# Recognition of phage T7 gp13 by a minibinder

The surface covered by this binder lies on gp13, a probable scaffold protein of Escherichia phage T7. It consists of aromatic and aliphatic side chains on strands and an adjoining loop, bordered by helices and loops bearing polar and charged groups. The 86-residue minibinder meets it with two helices and the loop between them.

Target sequence: MMTIRPTKSTDFEVFTPAHHDILEAKAAGIEPSFPDASECVTLSLYGFPLAIGGNCGDQCWFVTSDQVWRLSGKAKRKFRKLIMEYRDKMLEKYDTLWNYVWVGNTSHIRFLKTIGAVFHEEYTRDGQFQLFTITKGG

Starting binder sequence: GRYVLEASEDDDGRRVRALLEILADLDDDPANIEVTVDSEDAPPSVLASLLEQLVGAILAEADEDDPARERIVQVLAAKIAELRRQ

Folding the sequences together gives this model.
């Protein structure tokens, strides 16, 4: 069963981020790390983490597992549906969700566009990170 | 029932073998998972990677609820975590 649940610390032990998410951390000059499990949610399939994410207010973030590209088309559609449901819940609280994404993370950018993200090329951090926003009414 | 997954090195030294017993809630086919390592020289990271590939294969076939596969994946995930703590 695919679902979103509170993150368990053991999720971090078995989670392998997608290659582009690893490269994004390197481009930011940071060591890859997650916040405390109590601050995160996990999208899981059969209990195995496929994505880990969270919010700092209206700033939302998530990292995908390298397993996601292997999913069937049906499973990928359910994955996206769950992310959109989480998006919709956050949009009940905030008018606009936002974050920055590394310009080289092309798969992440394409996915974000499918769930209603608008990219603002005029707002670039360090020349490598683009601002995106998600709003109601898409 | 019982399912065996084997991964082995060549004959010059050691064999690495994962005996995968799968407990399935299907008719007469109960399965369980038991991971057995026959080689003391196989690093835990290699074994964890092998198990992660097996998880990926199971997830790739997922398109409905399957309690037997869910239990298998949970047992494999626990073993991966154990190996990565070494």

At the outset, the binder's first interface helix lies across target L45, Y46 and F48, and its loop reaches target K74. The second helix runs from target Y46 toward E13 and V14.

All structures and outcomes here are computed rather than measured, with each change judged by how a structure prediction model scores the interface. Each variant is made from the working design, the best so far, and compared with it.

## 1. D to F at position 65

Changing D to F at position 65 gives a variant that is inferior by the score. The aspartate, in the binder's loop, only grazes target M1, and the phenylalanine finds no steady partner. Binder I58 also loses contact with target Y46. The ring apparently adds hydrophobic surface with nowhere to bury it, and the starting design stays.

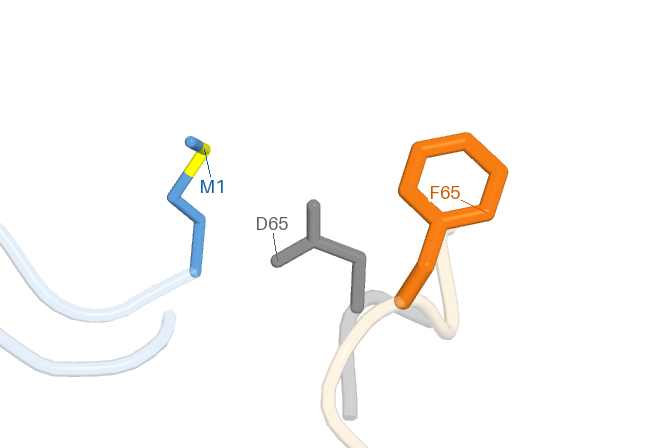
D to F at position 65 near target M1, with the old side chain gray, the new one orange and the target blue. Throughout, dashed lines are the polar contacts of just the one model drawn; the text goes by what most predictions agree on, which may be fewer bonds.

## 2. E to M at position 70

With E to M at position 70, a weaker binder is expected. Both side chains rest against target Y46 from the second helix. Binder E64 gains contact with target K78 and binder R84 hydrogen-bonds to target T16, while binder I58 leaves target Y46. These mixed shifts do not explain the decline. Glutamate is retained.

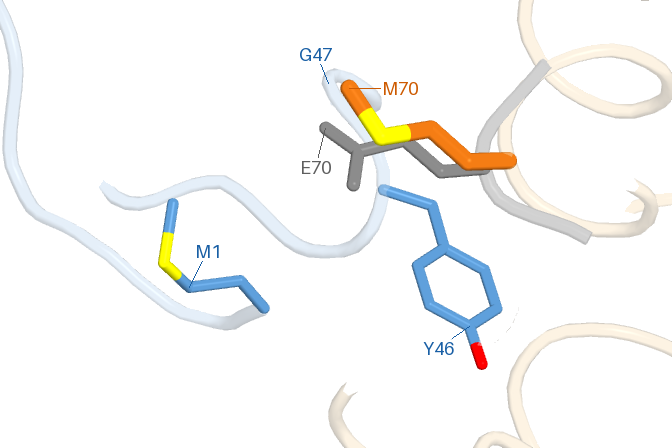
E to M at position 70, with target M1, Y46 and G47.

## 3. D to Y at position 63 and R to Y at position 85

This variant combines D to Y at position 63 with R to Y at position 85, and is inferior by the score. In the loop, residue 63 switches its backbone hydrogen bond from target K74 to Y46. In the second helix, Y85 merely leans on target E13, where arginine forms a salt bridge, and binder R84 loses its bond to the same glutamate's backbone. Lost polar pairing is a plausible cost, although neither change is isolated. Both are dropped.

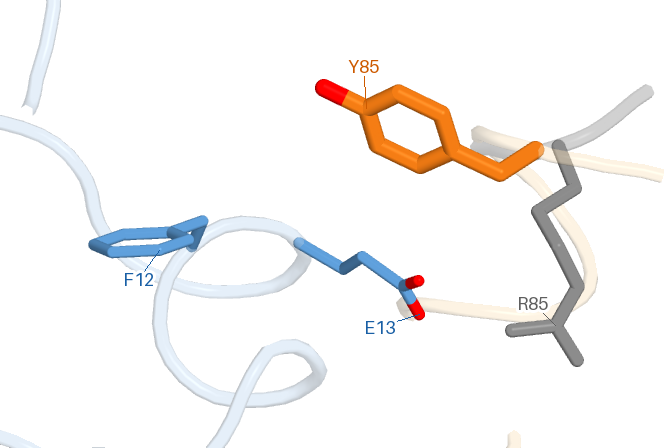
R to Y at position 85, with target F12 and E13.

## 4. L to F at position 59 and E to R at position 70

Together, L to F at position 59 and E to R at position 70 are predicted to weaken binding. On the first helix, F59 keeps leucine's contacts with target L45, Y46 and F48, adds target L50, Q67 and L71, and forms a main-chain hydrogen bond with target S72. Binder R70 still touches target Y46, but binder I58 no longer does. Wider contact thus need not mean a better fit, though either change could be responsible. Neither is kept.

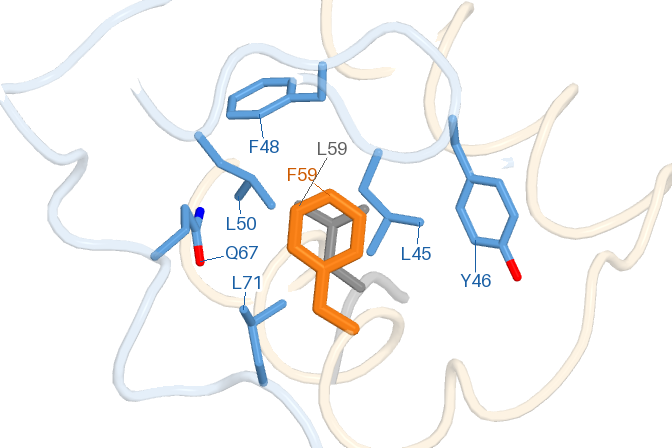
L to F at position 59, among target L45, Y46, F48, L50, Q67 and L71.

## 5. E to H at position 52 and A to W at position 62

Pairing E to H at position 52 with A to W at position 62 yields a variant superior by the score. On the first helix, E52 hydrogen-bonds to target T16 but sits near the like charge of target D66. Histidine gives up that bond, escapes the repulsion, lies against target F48 and Q67, and gains a hydrogen bond to the latter.

In the loop, W62 retains alanine's contacts with target L45 and Y46, extends to target K74 and A75, and makes a backbone hydrogen bond with target S72. Binder D63 gains a salt bridge to target K74. Charge relief and greater burial may both contribute, and the pair enters the working design.

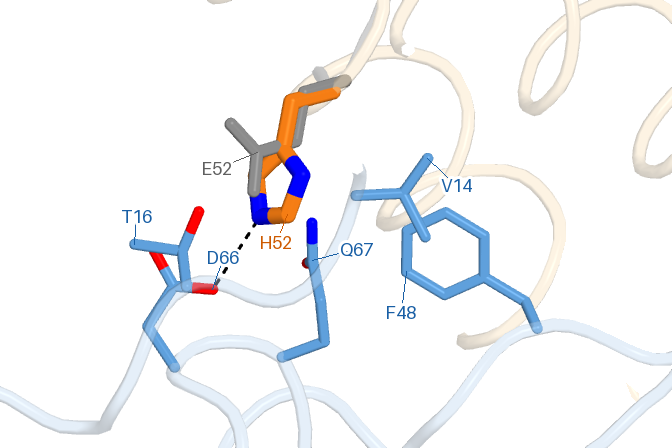
E to H at position 52, with target V14, T16, F48, D66 and Q67.

## 6. D to R at position 65

A much weaker binder is expected from D to R at position 65. In the working design, D65 now touches target M1 and hydrogen-bonds to its backbone. Arginine instead makes a backbone hydrogen bond with target Y46 and brings positive charge near target K74, while binder H52 and L59 lose target F48. As with phenylalanine, giving up M1 may matter, here compounded by repulsion. Aspartate stays.

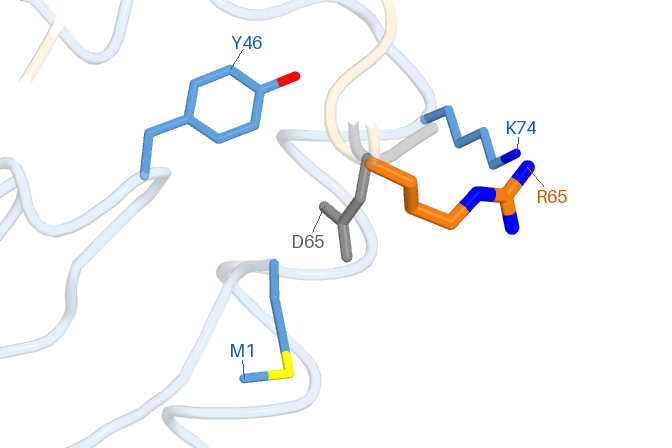
D to R at position 65, with target M1, Y46 and K74.

## 7. L to I at position 59

The change of L to I at position 59 is inferior by the score. Leucine spans target L45, Y46 and F48, whereas isoleucine reaches only L45. Binder W62 also shifts from target K74 toward M2 and K78. Since the two side chains are isomers, shape is the likely cause: branching nearer the backbone seems to leave the target's rings out of reach. Leucine is kept.

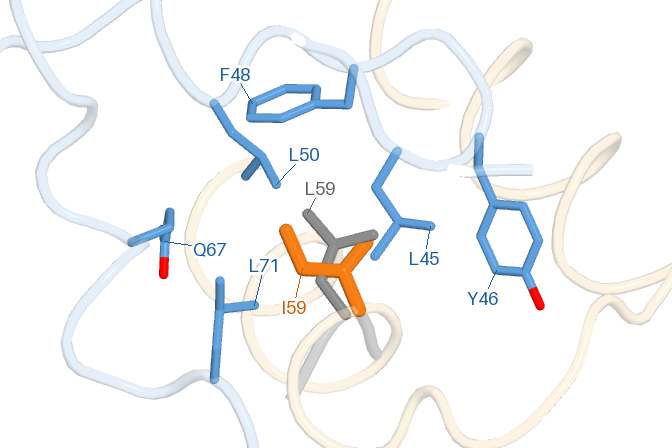
L to I at position 59, with target residues including L45, Y46 and F48.

## 8. H to Y at position 52

Changing H to Y at position 52 leaves the score about level. Tyrosine preserves contact with target F48 and Q67, reaches target T16, and trades a hydrogen bond to target Q67 for bonds to target S65 and D66. The new bonds may only repay the cost of removing water from these polar groups. The working design keeps histidine.

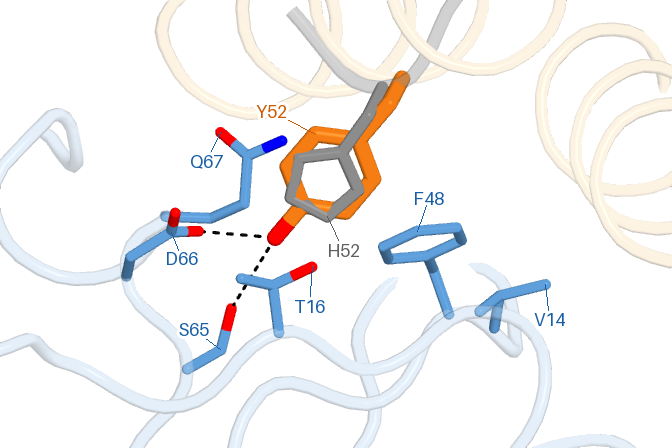
H to Y at position 52, with target T16, F48, S65, D66 and Q67.

## 9. E to A at position 70

The variant with E to A at position 70 is far inferior by the score. Alanine still touches target Y46, and the losses appear elsewhere: the backbone bond between binder H52 and target Q67, the salt bridge from binder D63 to target K74, and the bond from binder D65 to target M1. Binder W62 gains a hydrogen bond to target Y46. Glutamate, which is retained, may help this design indirectly by influencing how it sits.

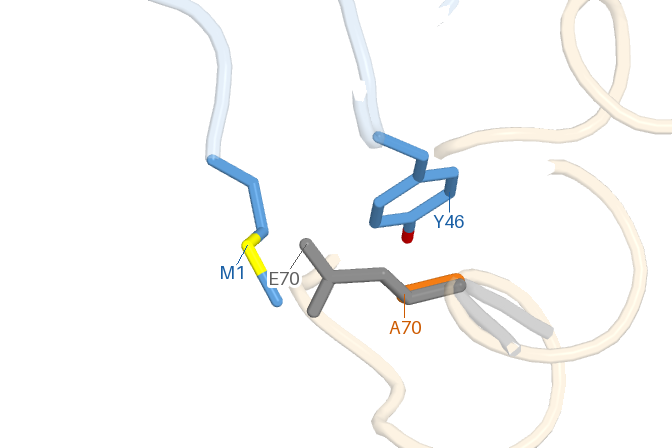
E to A at position 70, with target M1 and Y46.

## 10. A to E at position 57

Predicted binding is essentially unchanged by A to E at position 57. Both side chains only brush target R70 from the first helix, and no salt bridge forms despite the opposite charges. Binder H52 exchanges contact with target F48 for a hydrogen bond to target T16, and binder W62 loses its bond to target S72. The position appears peripheral, and alanine remains.

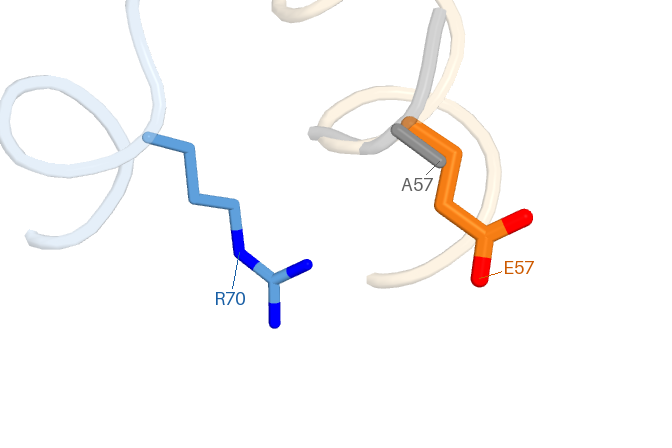
A to E at position 57, beside target R70.

## 11. E to W at position 70

With E to W at position 70, the variant is expected to be a much weaker binder. The indole keeps contact with target Y46 and adds target G47. However, binder L59 loses target F48, and binder W62 loses target S72 and K74, while binder H52 gains target V14 and T16. The large ring may be accommodated at the expense of the surrounding fit. The change is discarded.

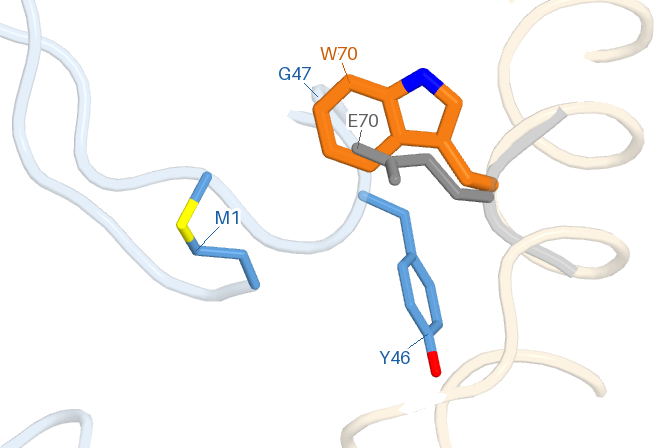
E to W at position 70, with target M1, Y46 and G47.

## 12. W to I at position 62

By the score, W to I at position 62 is far inferior. Isoleucine touches target L45 and Y46, as the original alanine does, but loses tryptophan's reach to target K74 and A75 and its bond with target S72. Binder D63 also loses its backbone bond with target K74. Hydrophobicity alone seems insufficient here, and tryptophan, broad enough to bridge the target's strand and helix, stays.

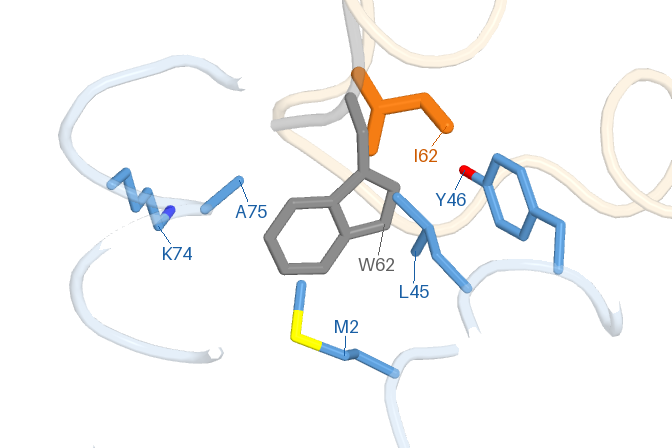
W to I at position 62, with target M2, L45, Y46, K74 and A75.

## 13. R to D at position 84

Changing R to D at position 84 is predicted to give a far weaker binder. From the second helix, arginine donates hydrogen bonds to the backbone of target E13 and V14. The variant cannot be placed reliably on the target, so its contacts are unknown. Aspartate is short, cannot donate those bonds from its side chain, and would probably be repelled by target E13. Arginine is retained.

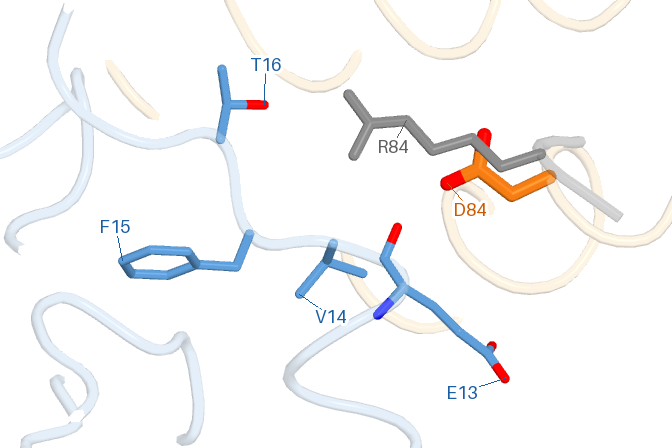
R to D at position 84, with target E13, V14, F15 and T16.

## 14. G to W at position 56

The variant carrying G to W at position 56 is slightly superior by the score. Glycine, in the first helix, scarcely meets target Q67 and R70. Tryptophan settles among target F48, L50, S65, Q67, V68 and L71, apparently filling a largely hydrophobic hollow. Binder H52 loses target Q67 and binder W62 loses target K74, which may limit the gain. The change joins the working design.

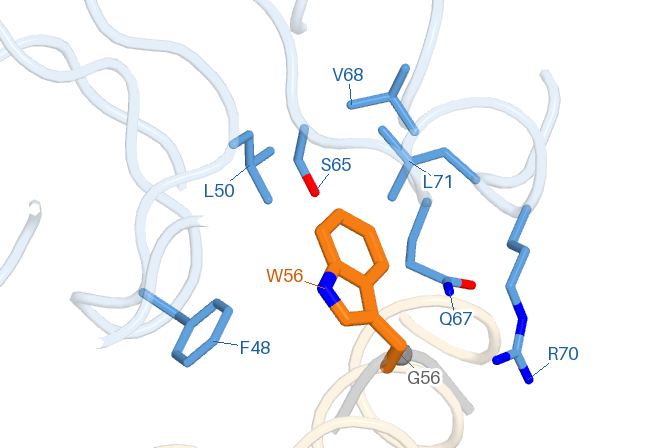
G to W at position 56, among target F48, L50, S65, Q67, V68, R70 and L71.

## 15. H to Y at position 52, alongside W56

In this new setting, H to Y at position 52 is expected to give a slightly stronger binder. Histidine now touches only target F48. Tyrosine keeps that contact, adds target T16 and Q67, and hydrogen-bonds to target S65 and D66. The same change is neutral in variant 8, perhaps because histidine there already engages target Q67 and leaves less to gain. Tyrosine is carried forward.

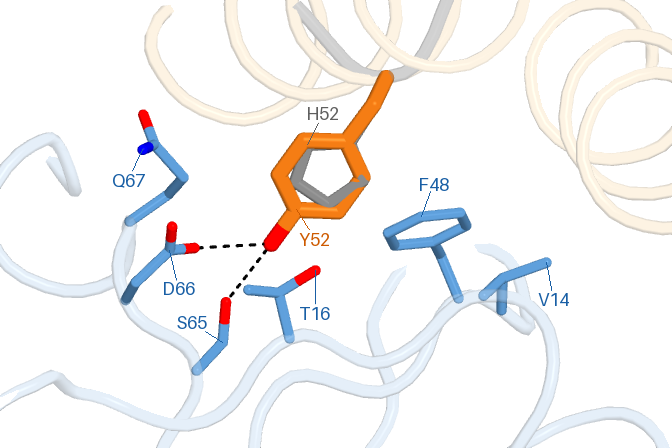
H to Y at position 52, with target V14, T16, F48, S65, D66 and Q67.

## 16. E to V at position 9

The score hardly moves with E to V at position 9. Neither residue makes lasting contact with the target from this binder loop, which fits the outcome. Binder W56 loses target S65 and binder L59 loses target Y46, without evident cost. The change is not adopted.

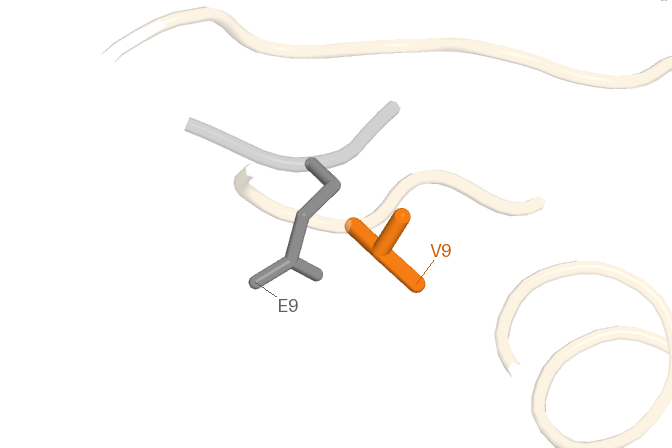
E to V at position 9, with the old binder laid onto the new pose and no target residue close enough to draw.

## 17. E to F at position 70

The variant with E to F at position 70 is about equal by the score. Phenylalanine rests on target Y46, as glutamate does. Binder I58 regains target Y46 and binder R84 bonds to target T16, while binder W56 loses target S65 and binder W62 loses its bond with target S72. A negative charge is therefore not essential in this setting, but the contacts do not explain why phenylalanine is tolerated when other replacements in earlier designs are not. Glutamate stays.

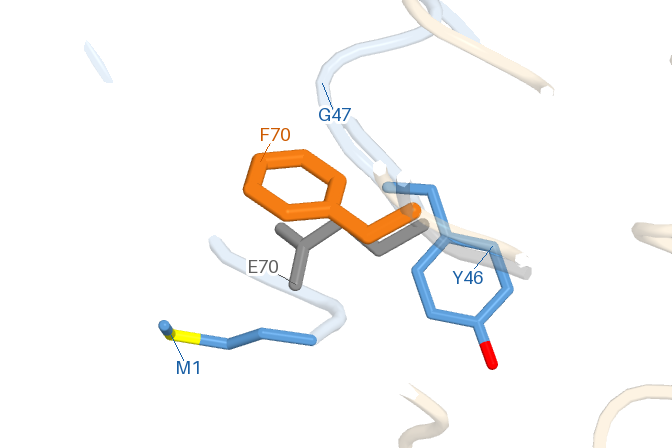
E to F at position 70, with target M1, Y46 and G47.

## The resulting design and what gp13 favors

The best design is variant 15, which differs from the start by E to Y at position 52, G to W at position 56 and A to W at position 62. It is far superior to the start by the score, and its interface is predicted with confidence.

Final binder sequence: GRYVLEASEDDDGRRVRALLEILADLDDDPANIEVTVDSEDAPPSVLASLLYQLVWAILAEWDEDDPARERIVQVLAAKIAELRRQ

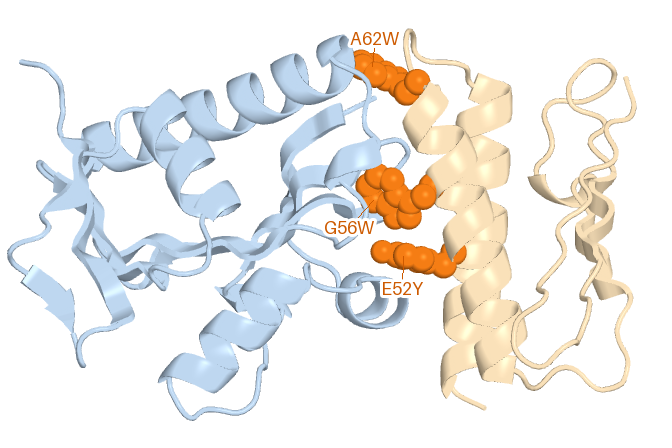
The whole final complex, with the target pale blue, the binder pale orange and side chains that differ from the start as orange spheres.

The predictions favor a binder that covers target L45, Y46 and F48 with nonpolar side chains and extends outward with aromatic ones. Leucine suits position 59 at the center, accompanied by binder V55, V73 and A77. Tryptophan at 62 bridges toward target A75. Smaller gains come from tryptophan at 56, reaching target L50, V68 and L71, and, alongside it, tyrosine at 52, bonding to target S65 and D66.

At the rim, the predictions favor keeping the polar partners: aspartate at 65 for target M1 and arginine at 84 for the backbone of target E13. Aspartate at 63 and arginine at 85 form salt bridges to target K74 and E13, though they are tested only together. Glutamate is the safest choice at 70, matched only by phenylalanine in the final setting. The changes to avoid are isoleucine at 59 or 62, phenylalanine or arginine at 65, alanine, methionine or tryptophan at 70, and a negative charge at 84.